A tryptophan on one of the target's helices, with phenylalanines and a second tryptophan nearby, marked the aromatic part of this site. Lysines and arginines lay around it, and another helix offered isoleucine and methionine side chains. The target was the bacterial very short patch repair protein, and the starting design was an 81-residue helical minibinder. All structures and outcomes described here came from computation, not measurement.

Target sequence: MLRSQAQISYNMSRIRSKGSIIERIFEAELRRQRVVYRKHCAIFGKPDFVNSKNKTAIFCDSSFWHGYKYGKTSRHRFKTNKRFWNEKIKANIERDKLVNKTLRKQGWKVFRFWDFQIKKDVGKCVAKVVKSLKVK

Starting binder sequence: SEEDELDPEGLFTRREWREMLKGAAEEAEADVSGKLTAEAAIAYADFLAAAVKYGQEDLIKEYFSPETIEKILDLYDEVSQ

Predicted complex (target, then binder):
């Protein structure tokens, strides 16, 4: 009983740490390149980072949830409830398209970076944002 | 009802999260008892992180055994850089 509860608490802390890694990497690089940003901004689509002055929205996408090469790769898929899982991933892809279109129609510059791109070279990712902020 | 409430990000209802986590937990237990591959461990860890992000920690605790989570995370840490 006590050992199981201690295991549960430790396991949850490990999961929380993993879940914030990509956002932390991106945020640190935004700070290093001196990009002004806000988190948790209440705009449509709930971008991970926002620069309000330049109407720029940034999404850090999980390749699993946002459908990187959906249906074209041997990425692991859960065997149970396959139809349900496929429908939800497909809905996320369509939701992302709607968010991008809506925000851009409202004058927002929209950037989406995959988790693996951020892990590989976050400097390059943020540099693209910085370059966009300099263009009229 | 509470089960029809959307998660904080508006993606899935609590009922949908419950179905996803219950199914994933059953599958993960089978994988852990047989052979848990690196690809599967990455998928489970990514899914669990998403569930935490969207406020479903209590459902993880309800359906995943501590031992199953530990084996997933241990293999994930081994194969991750």
């Amino acid at each position: 009983m006590l050992r199981s509860q201690a295991q549960i608490s430790y396991n949850m802390s490990r999961i929380r740490s993993k879940g914030s890694i990509i956002e932390r990497i991106f945020e640190a690089e935004l700070r290093r390149q001196r990009v002004v940003y806000r988190k948790h901004c209440a705009i449509f689509g709930k971008p991970d980072f926002v620069n309000s002055k330049n109407k720029t929205a940034i999404f850090c996408d999980s390749s699993f949830w946002h459908g990187y090469k959906y249906g074209k790769t041997s990425r692991h898929r859960f065997k149970t409830n396959k139809r349900f899982w496929n429908e939800k991933i497909k809905a996320n892809i369509e939701r992302d398209k709607l968010v991008n279109k809506t925000l851009r129609k409202q004058g927002w510059k929209v950037f989406r970076f995959w988790d693996f791109q951020i892990k590989k070279d976050v400097g390059k990712c943020v540099a693209k944002v910085v370059k966009s902020l300099k263009v009229k | 009802s509470e089960e029809d409430e959307l998660d904080p990000e508006g993606l899935f209802t609590r009922r949908e999260w419950r179905e996803m986590l219950k199914g994933a937990a059953e599958e993960a237990e089978a994988d852990v008892s047989g052979k848990l591959t690196a690809e599967a461990a990455i998928a489970y860890a990514d899914f669990l992180a998403a569930a935490v992000k969207y406020g479903q920690e209590d459902l993880i605790k309800e359906y995943f055994s501590p031992e199953t989570i530990e084996k997933i995370l241990d293999l994930y840490d081994e194969v991750s850089q």

In the starting model, the binder's first two helices covered target W65, F78, F84 and W85, while its last two lay along target I8, N11, M12, R14 and I15. Each variant was compared with the parent, meaning the best design up to that point.

## Variant 1: E9D

Binder E9, in the loop before the first helix, only grazed target K46 and R95. Judged against the parent, E9D conferred no change in predicted binding. The aspartate rested against target K46 and made a backbone hydrogen bond to R95, while binder E39 lost touch with target R75. Either acid seemed acceptable at this basic edge, and the starting design remained the parent.

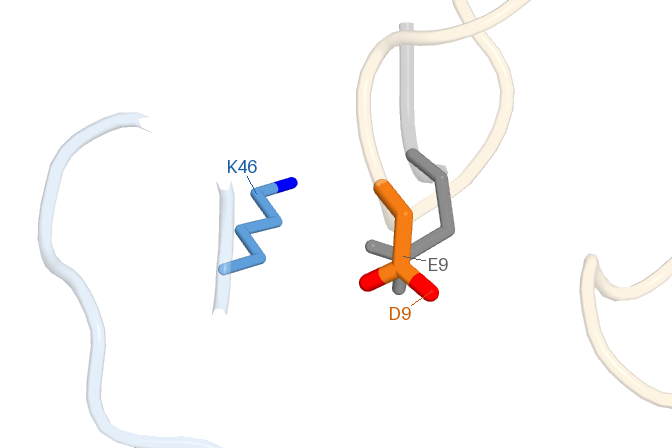
E9D near target K46, with the old side chain in gray, the new one in orange and target residues in blue. Only one of the repeated predictions is pictured each time, with dashes for its possible hydrogen bonds; the discussion ignores those that don't recur across predictions.

## Variant 2: F12S

Binder F12, in the same loop, lay against target W65 and K88. With F12S, predicted binding improved. The serine hydrogen-bonded to target K88, and neighboring binder L11 gained a backbone hydrogen bond to that lysine. Binder Y54 now reached target W65, and binder A43 reached target F78. A small polar side chain probably suited the lysine better and let the surrounding residues settle onto the aromatic surface. F12S was carried forward.

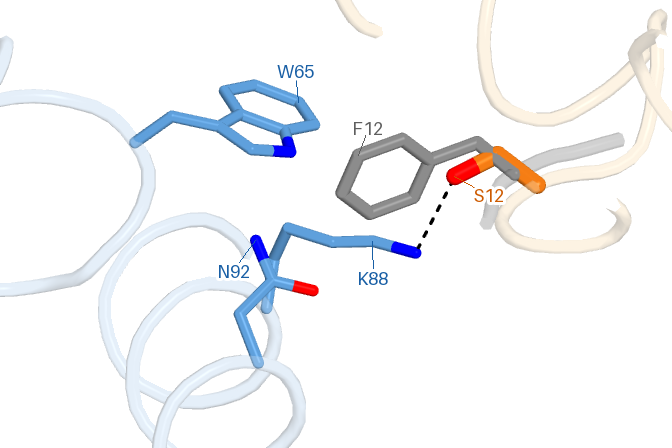
F12S with target W65, K88 and N92.

## Variant 3: K53E

Binder K53, on the second helix, formed a salt bridge with target E23. For the K53E variant, the predicted affinity declined. The glutamate found no lasting partner, and binder F47 lost its contact with target W65. Although much of the site was basic, target E23 and D48 made this corner acidic, so the added negative charge was probably unwelcome. K53 was retained.

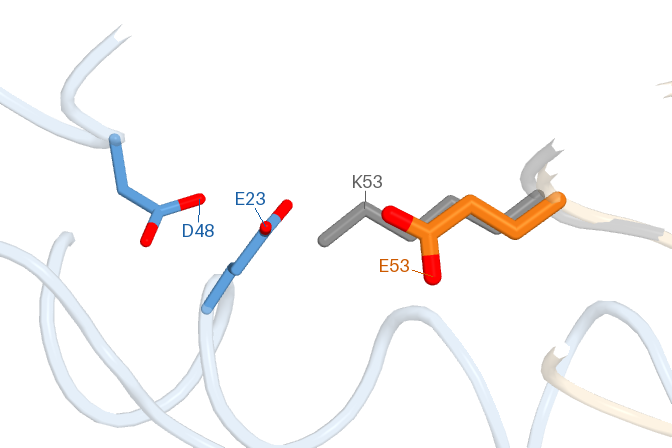
K53E with target E23 and D48.

## Variant 4: E9D with S12 in place

The substitution at binder position 9 came up again, on a parent whose E9 still only brushed target K46 and R95. Judged against that parent, E9D left modelled binding about the same. The aspartate again made a backbone hydrogen bond to target R95, apparently with little net benefit. E9 stayed.

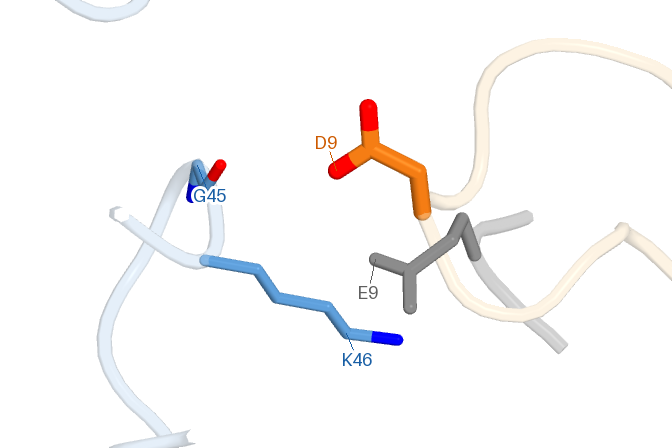
E9D with target G45 and K46.

## Variant 5: G23N/D46F

Binder G23, on the first helix, lay just within reach of target T80. Binder D46, on the second, formed a salt bridge with target K18 and touched F64. With G23N/D46F, predicted binding suffered badly. The asparagine met target N81, and the phenylalanine kept the F64 contact but could not pair with K18. Binder A45 also lost target K18, and binder A50 lost target W65. Replacing a paired acid with a bulky ring was a plausible cause, though neither substitution was tested alone. Both were discarded.

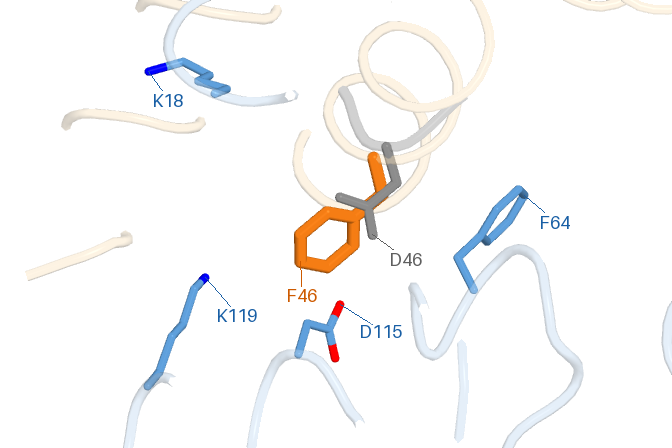
D46F with target K18, F64, D115 and K119.

## Variant 6: M20Y/L73W

Binder M20, on the first helix, nestled against target F84 and W85. Binder L73, on the fourth, lay against target R14 and I15 and made a backbone hydrogen bond to R14. For the M20Y/L73W variant, the computed affinity declined. The tyrosine extended its reach to target W65 and K88, and the tryptophan to target K18, but the hydrogen bond to R14 disappeared. The rigid rings may have fitted less comfortably than the aliphatic chains despite touching more of the target. The cost could not be assigned to either, and the parent stood.

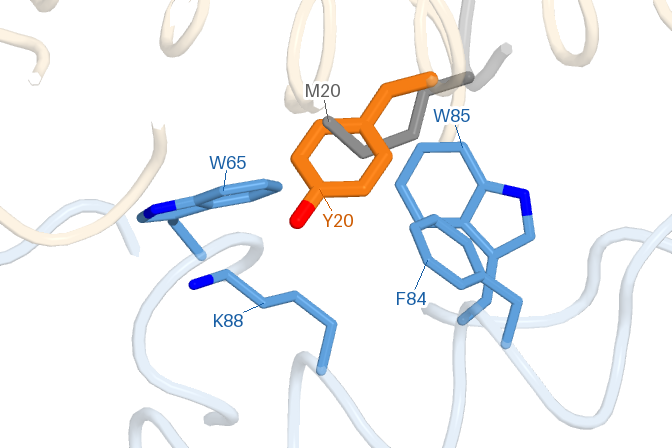
M20Y with target W65, F84, W85 and K88.

## Variant 7: G23N/Y76A

Binder G23 skimmed target T80, and binder Y76, on the fourth helix, leaned on target K18. Judged against the parent, G23N/Y76A conferred no appreciable change in predicted binding. The asparagine lightly touched target N81, F84 and W85, and the alanine made no stable contact. Binder D46 lost its salt bridge to target K18, while binder E70 gained one to target R3.

Unless the substitutions offset each other, both were tolerable. That pointed to D46F as the likelier problem in variant 5, perhaps through its bulk, since the K18 bridge was lost here too. Neither substitution was kept.

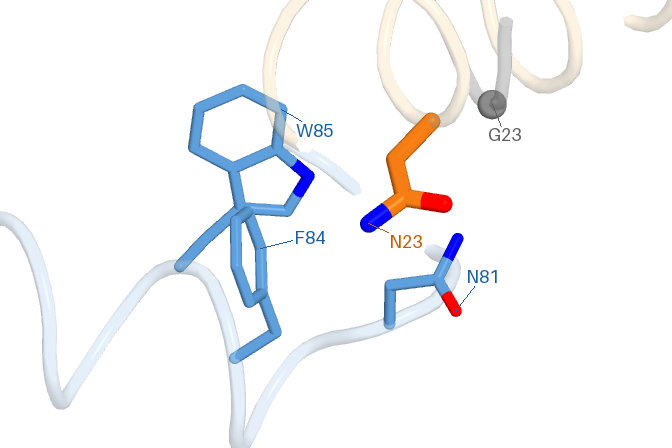
G23N with target N81, F84 and W85.

## Variant 8: E67Y

Binder E67, on the fourth helix, had no consistent contact with the target. With E67Y, predicted binding was essentially unaffected. The tyrosine found no partner either, and the position probably lay too far from the interface for a ring to help. The parent was unchanged.

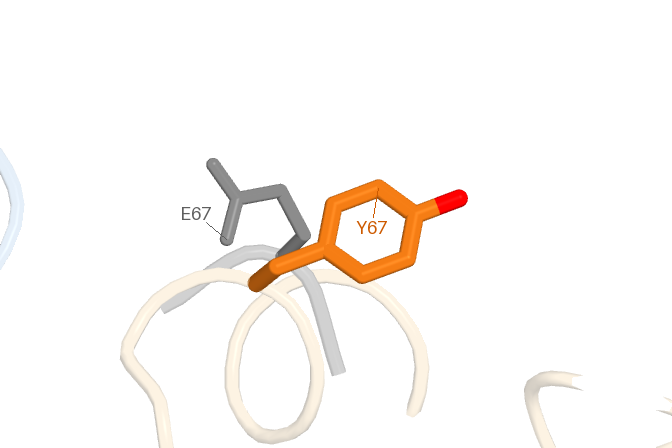
E67Y, with no target residue close enough to be drawn.

## Variant 9: S12L/D31E

Binder S12 hydrogen-bonded to target K88, and binder D31, on the first helix, made only glancing contact with target K79. For the S12L/D31E variant, the predicted affinity declined. The leucine touched target K88 without a hydrogen bond, and the glutamate grazed target H76. Binder L11 shifted from target R95 to W65, binder Y54 lost W65, and binder E27 lost a hydrogen bond to target T80. Together with variant 2, this suggested that position 12 preferred serine to a larger hydrophobic residue, although D31E may have contributed. Both were dropped.

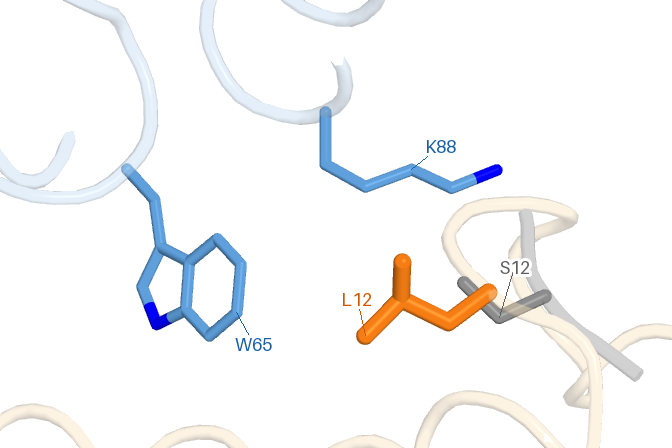
S12L with target W65 and K88.

## Variant 10: Y44M

Binder Y44, on the second helix, rested against target F78. Judged against the parent, Y44M conferred about the same modelled binding. The methionine kept the F78 contact, suggesting that a nonpolar surface sufficed here without an aromatic ring. Y44 remained.

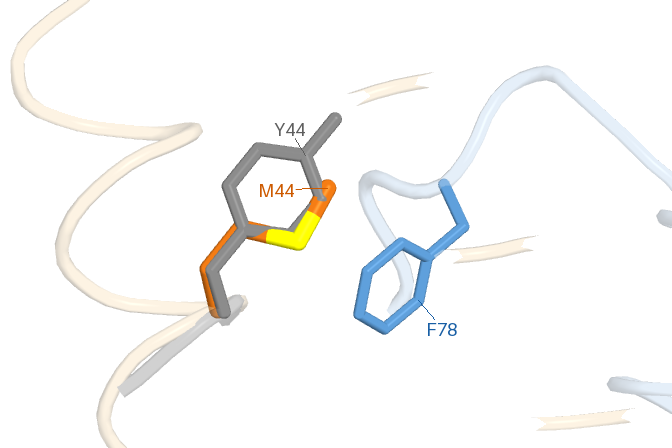
Y44M with target F78.

## Variant 11: Y76R

Binder Y76 lay against target K18. With Y76R, predicted binding suffered severely. The arginine still touched K18 and added a hydrogen bond to the backbone of target R14, but binder A45 lost target K18 and binder K53 lost its bridge to target E23. Because alanine had been tolerated here in variant 7, the missing ring was an unlikely explanation. A positive charge among target R14, K18 and K119 was the more probable cause. The substitution was rejected.

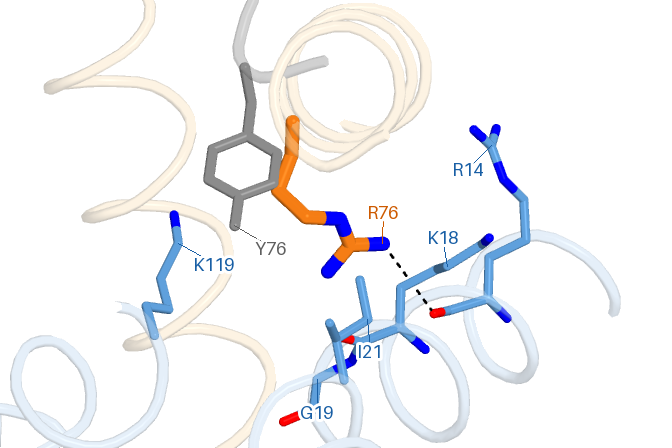
Y76R with target R14, K18, G19, I21 and K119.

## Variant 12: I60H

Binder I60, on the third helix, sat against target M12. For the I60H variant, the computed affinity declined. The histidine still touched M12, while binder A43 lost target F78 and binder D46 lost target F64. A polar ring was probably a poorer match than isoleucine for the greasy surface of target M12 and I15. I60 was kept.

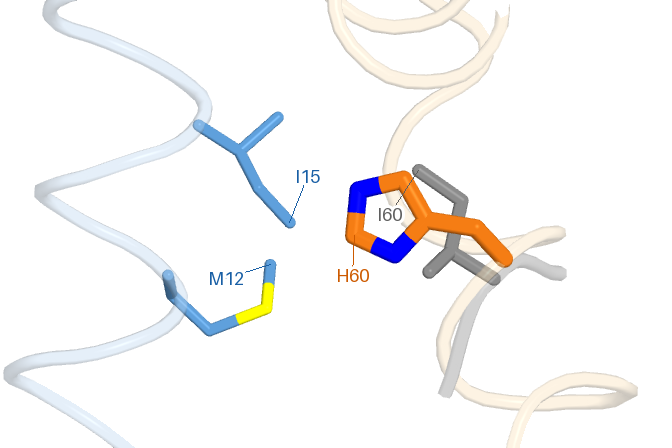
I60H with target M12 and I15.

## Variant 13: A43R/A50M

Binder A43 and A50, both on the second helix, touched target F78 and W65, respectively. Judged against the parent, A43R/A50M conferred improved predicted binding. The arginine stretched along target H76, R77 and F78 and hydrogen-bonded to the backbone of R75. The methionine spanned target S62 and W65. Binder Y54 also gained a hydrogen bond to target W65, and binder A24 met target F78.

The longer side chains probably filled space that the alanines had left open, with a backbone partner helping the arginine fit into a basic loop. Their separate contributions were unknown, and both entered the new parent.

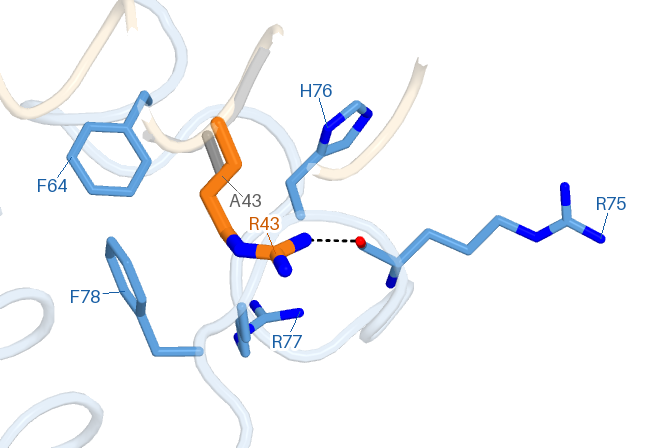
A43R with target F64, R75, H76, R77 and F78.

## Variant 14: E16D

Binder E16, on the first helix, touched target F84 in this parent. With E16D, modelled binding improved. The aspartate kept the same contact, and the remaining changes were losses: binder L11 with target K88, binder M20 with target W65, and binder K53 with target E23. The contacts did not explain the gain. They did suggest that the K53 salt bridge was dispensable, and that variant 3 had suffered more from the introduced acid. E16D was carried forward.

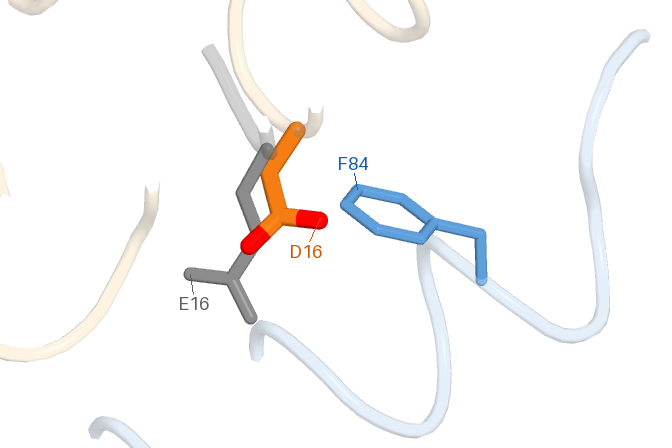
E16D with target F84.

## Variant 15: L48K/I69A

Binder L48, on the second helix, lay against target I15, and binder I69, on the fourth, against target N11. For the L48K/I69A variant, the predicted affinity fell steeply. The binder could not be placed reliably on the target, so no new contacts could be read. A lysine facing nonpolar I15 near target R14, a gap left by the alanine, or both could have been responsible. Neither was adopted.

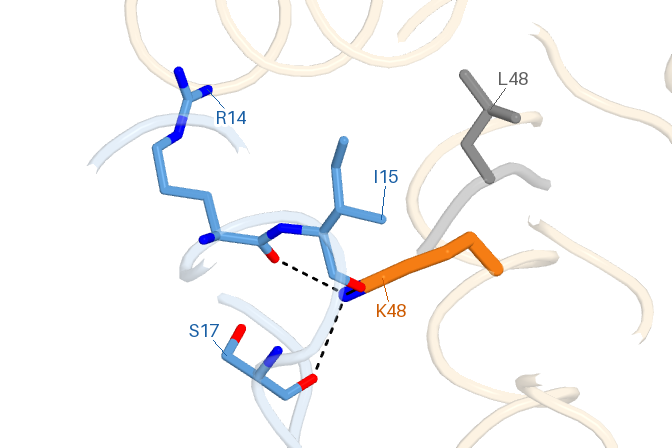
L48K with target R14, I15 and S17, in an uncertain placement.

## Variant 16: M20K/I69L

Binder M20 contacted target F84 and W85, and binder I69 contacted target N11. Judged against the parent, M20K/I69L conferred greatly diminished predicted binding. The binder shifted on the target. The leucine still met target N11, but the lysine left the aromatic pair to lie against target K88, close to the like charge of R95. Binder S12, W17 and A24 lost target K88, W65 and F78, respectively.

Putting a charge into a hydrophobic contact seemed the likelier cause. However, both variants that altered I69 had fared badly, so the leucine could not be cleared. The parent stood.

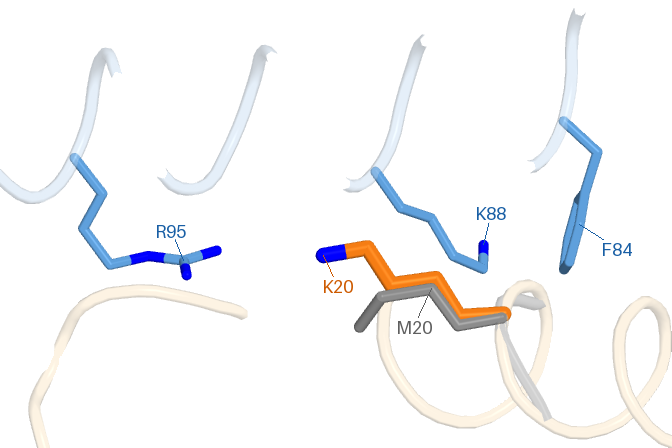
M20K with target F84, K88 and R95, with the old binder laid onto the new pose.

## Variant 17: M50L

Binder M50 spanned target S62 and W65. With M50L, predicted binding suffered. The leucine kept W65 but touched target F64 in place of S62. Nearby, binder D46 lost target F64 and binder F47 lost target W65, and a new salt bridge from binder D16 to target K88 did not make up the difference. Unbranched methionine probably fitted this space with less disturbance to its neighbors. M50 was retained.

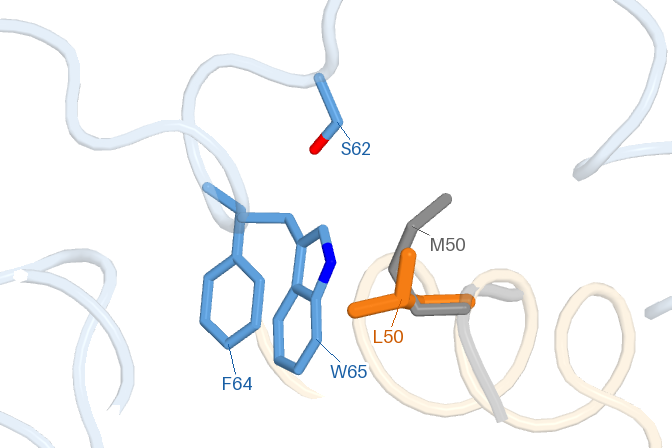
M50L with target S62, F64 and W65.

## Variant 18: E27S/A38S

Binder E27, on the first helix, lay along target F78 and K79 and hydrogen-bonded to the backbone of K79 and T80, as well as to the T80 side chain. Binder A38, on the second helix, had no regular target contact. For the E27S/A38S variant, the computed affinity declined sharply. S27 only skimmed the loop, and S38 still had no partner. Binder E39 lost its salt bridge to target R75, and binder R43 its hydrogen bond to that residue's backbone. Loss of the glutamate's hold on the loop was the likeliest reason, although A38S was not tested separately. Both were discarded.

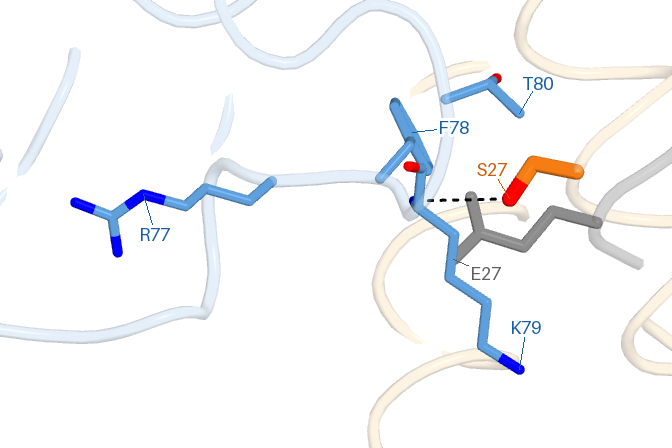
E27S with target R77, F78, K79 and T80.

## The final design

The best design was variant 14, which carried F12S/E16D/A43R/A50M. It was predicted to bind far better than the starting design, and its interface was modelled with confidence.

Final binder sequence: SEEDELDPEGLSTRRDWREMLKGAAEEAEADVSGKLTAEAAIRYADFLAMAVKYGQEDLIKEYFSPETIEKILDLYDEVSQ

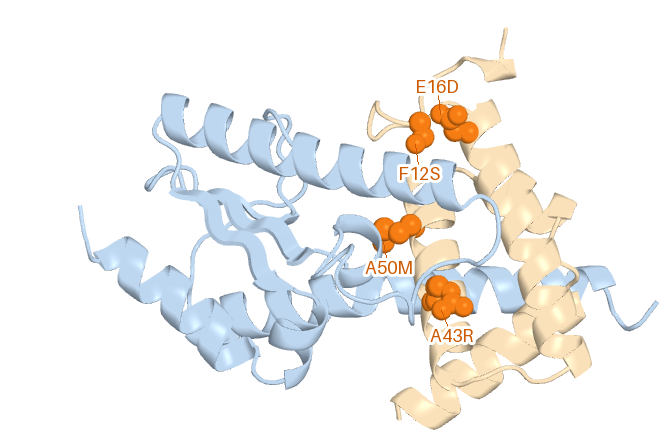
The whole final complex, with the target in pale blue, the binder in pale orange and the side chains that differ from the start as orange spheres.

## What the predictions favored

The predictions favored nonpolar cover for the target's aromatic surface of F64, W65, F78, F84 and W85, supplied by binder W17, M20, Y44, F47, M50 and Y54. Methionine did better than leucine at position 50 and about as well as tyrosine at 44. Along the target helix bearing N11, M12 and I15, the favored design kept aliphatic residues at binder positions 48, 60, 69 and 73, though only position 60 was tested alone.

Around these patches, the models favored polar side chains long or short enough to meet a specific partner. Binder S12 bonded to target K88, while binder E27 and R43 held the backbone of the target loop from R75 to T80. Binder E39 paired with target R75, D46 with target K18, E57 with target R16, and D74 and D77 with target R14. Aspartate was preferred to glutamate at binder position 16, for no evident structural reason.

The clearest things to avoid in the binder were arginine at 76, an acid at 53 and histidine at 60. Paired substitutions also argued, less firmly, against lysine at 20 or 48, large rings at 20, 46 or 73, leucine at 12, replacing I69 and shortening E27. Overall, the predictions favored side chains matched to the local shape and charge of the target over those that simply touched more of it.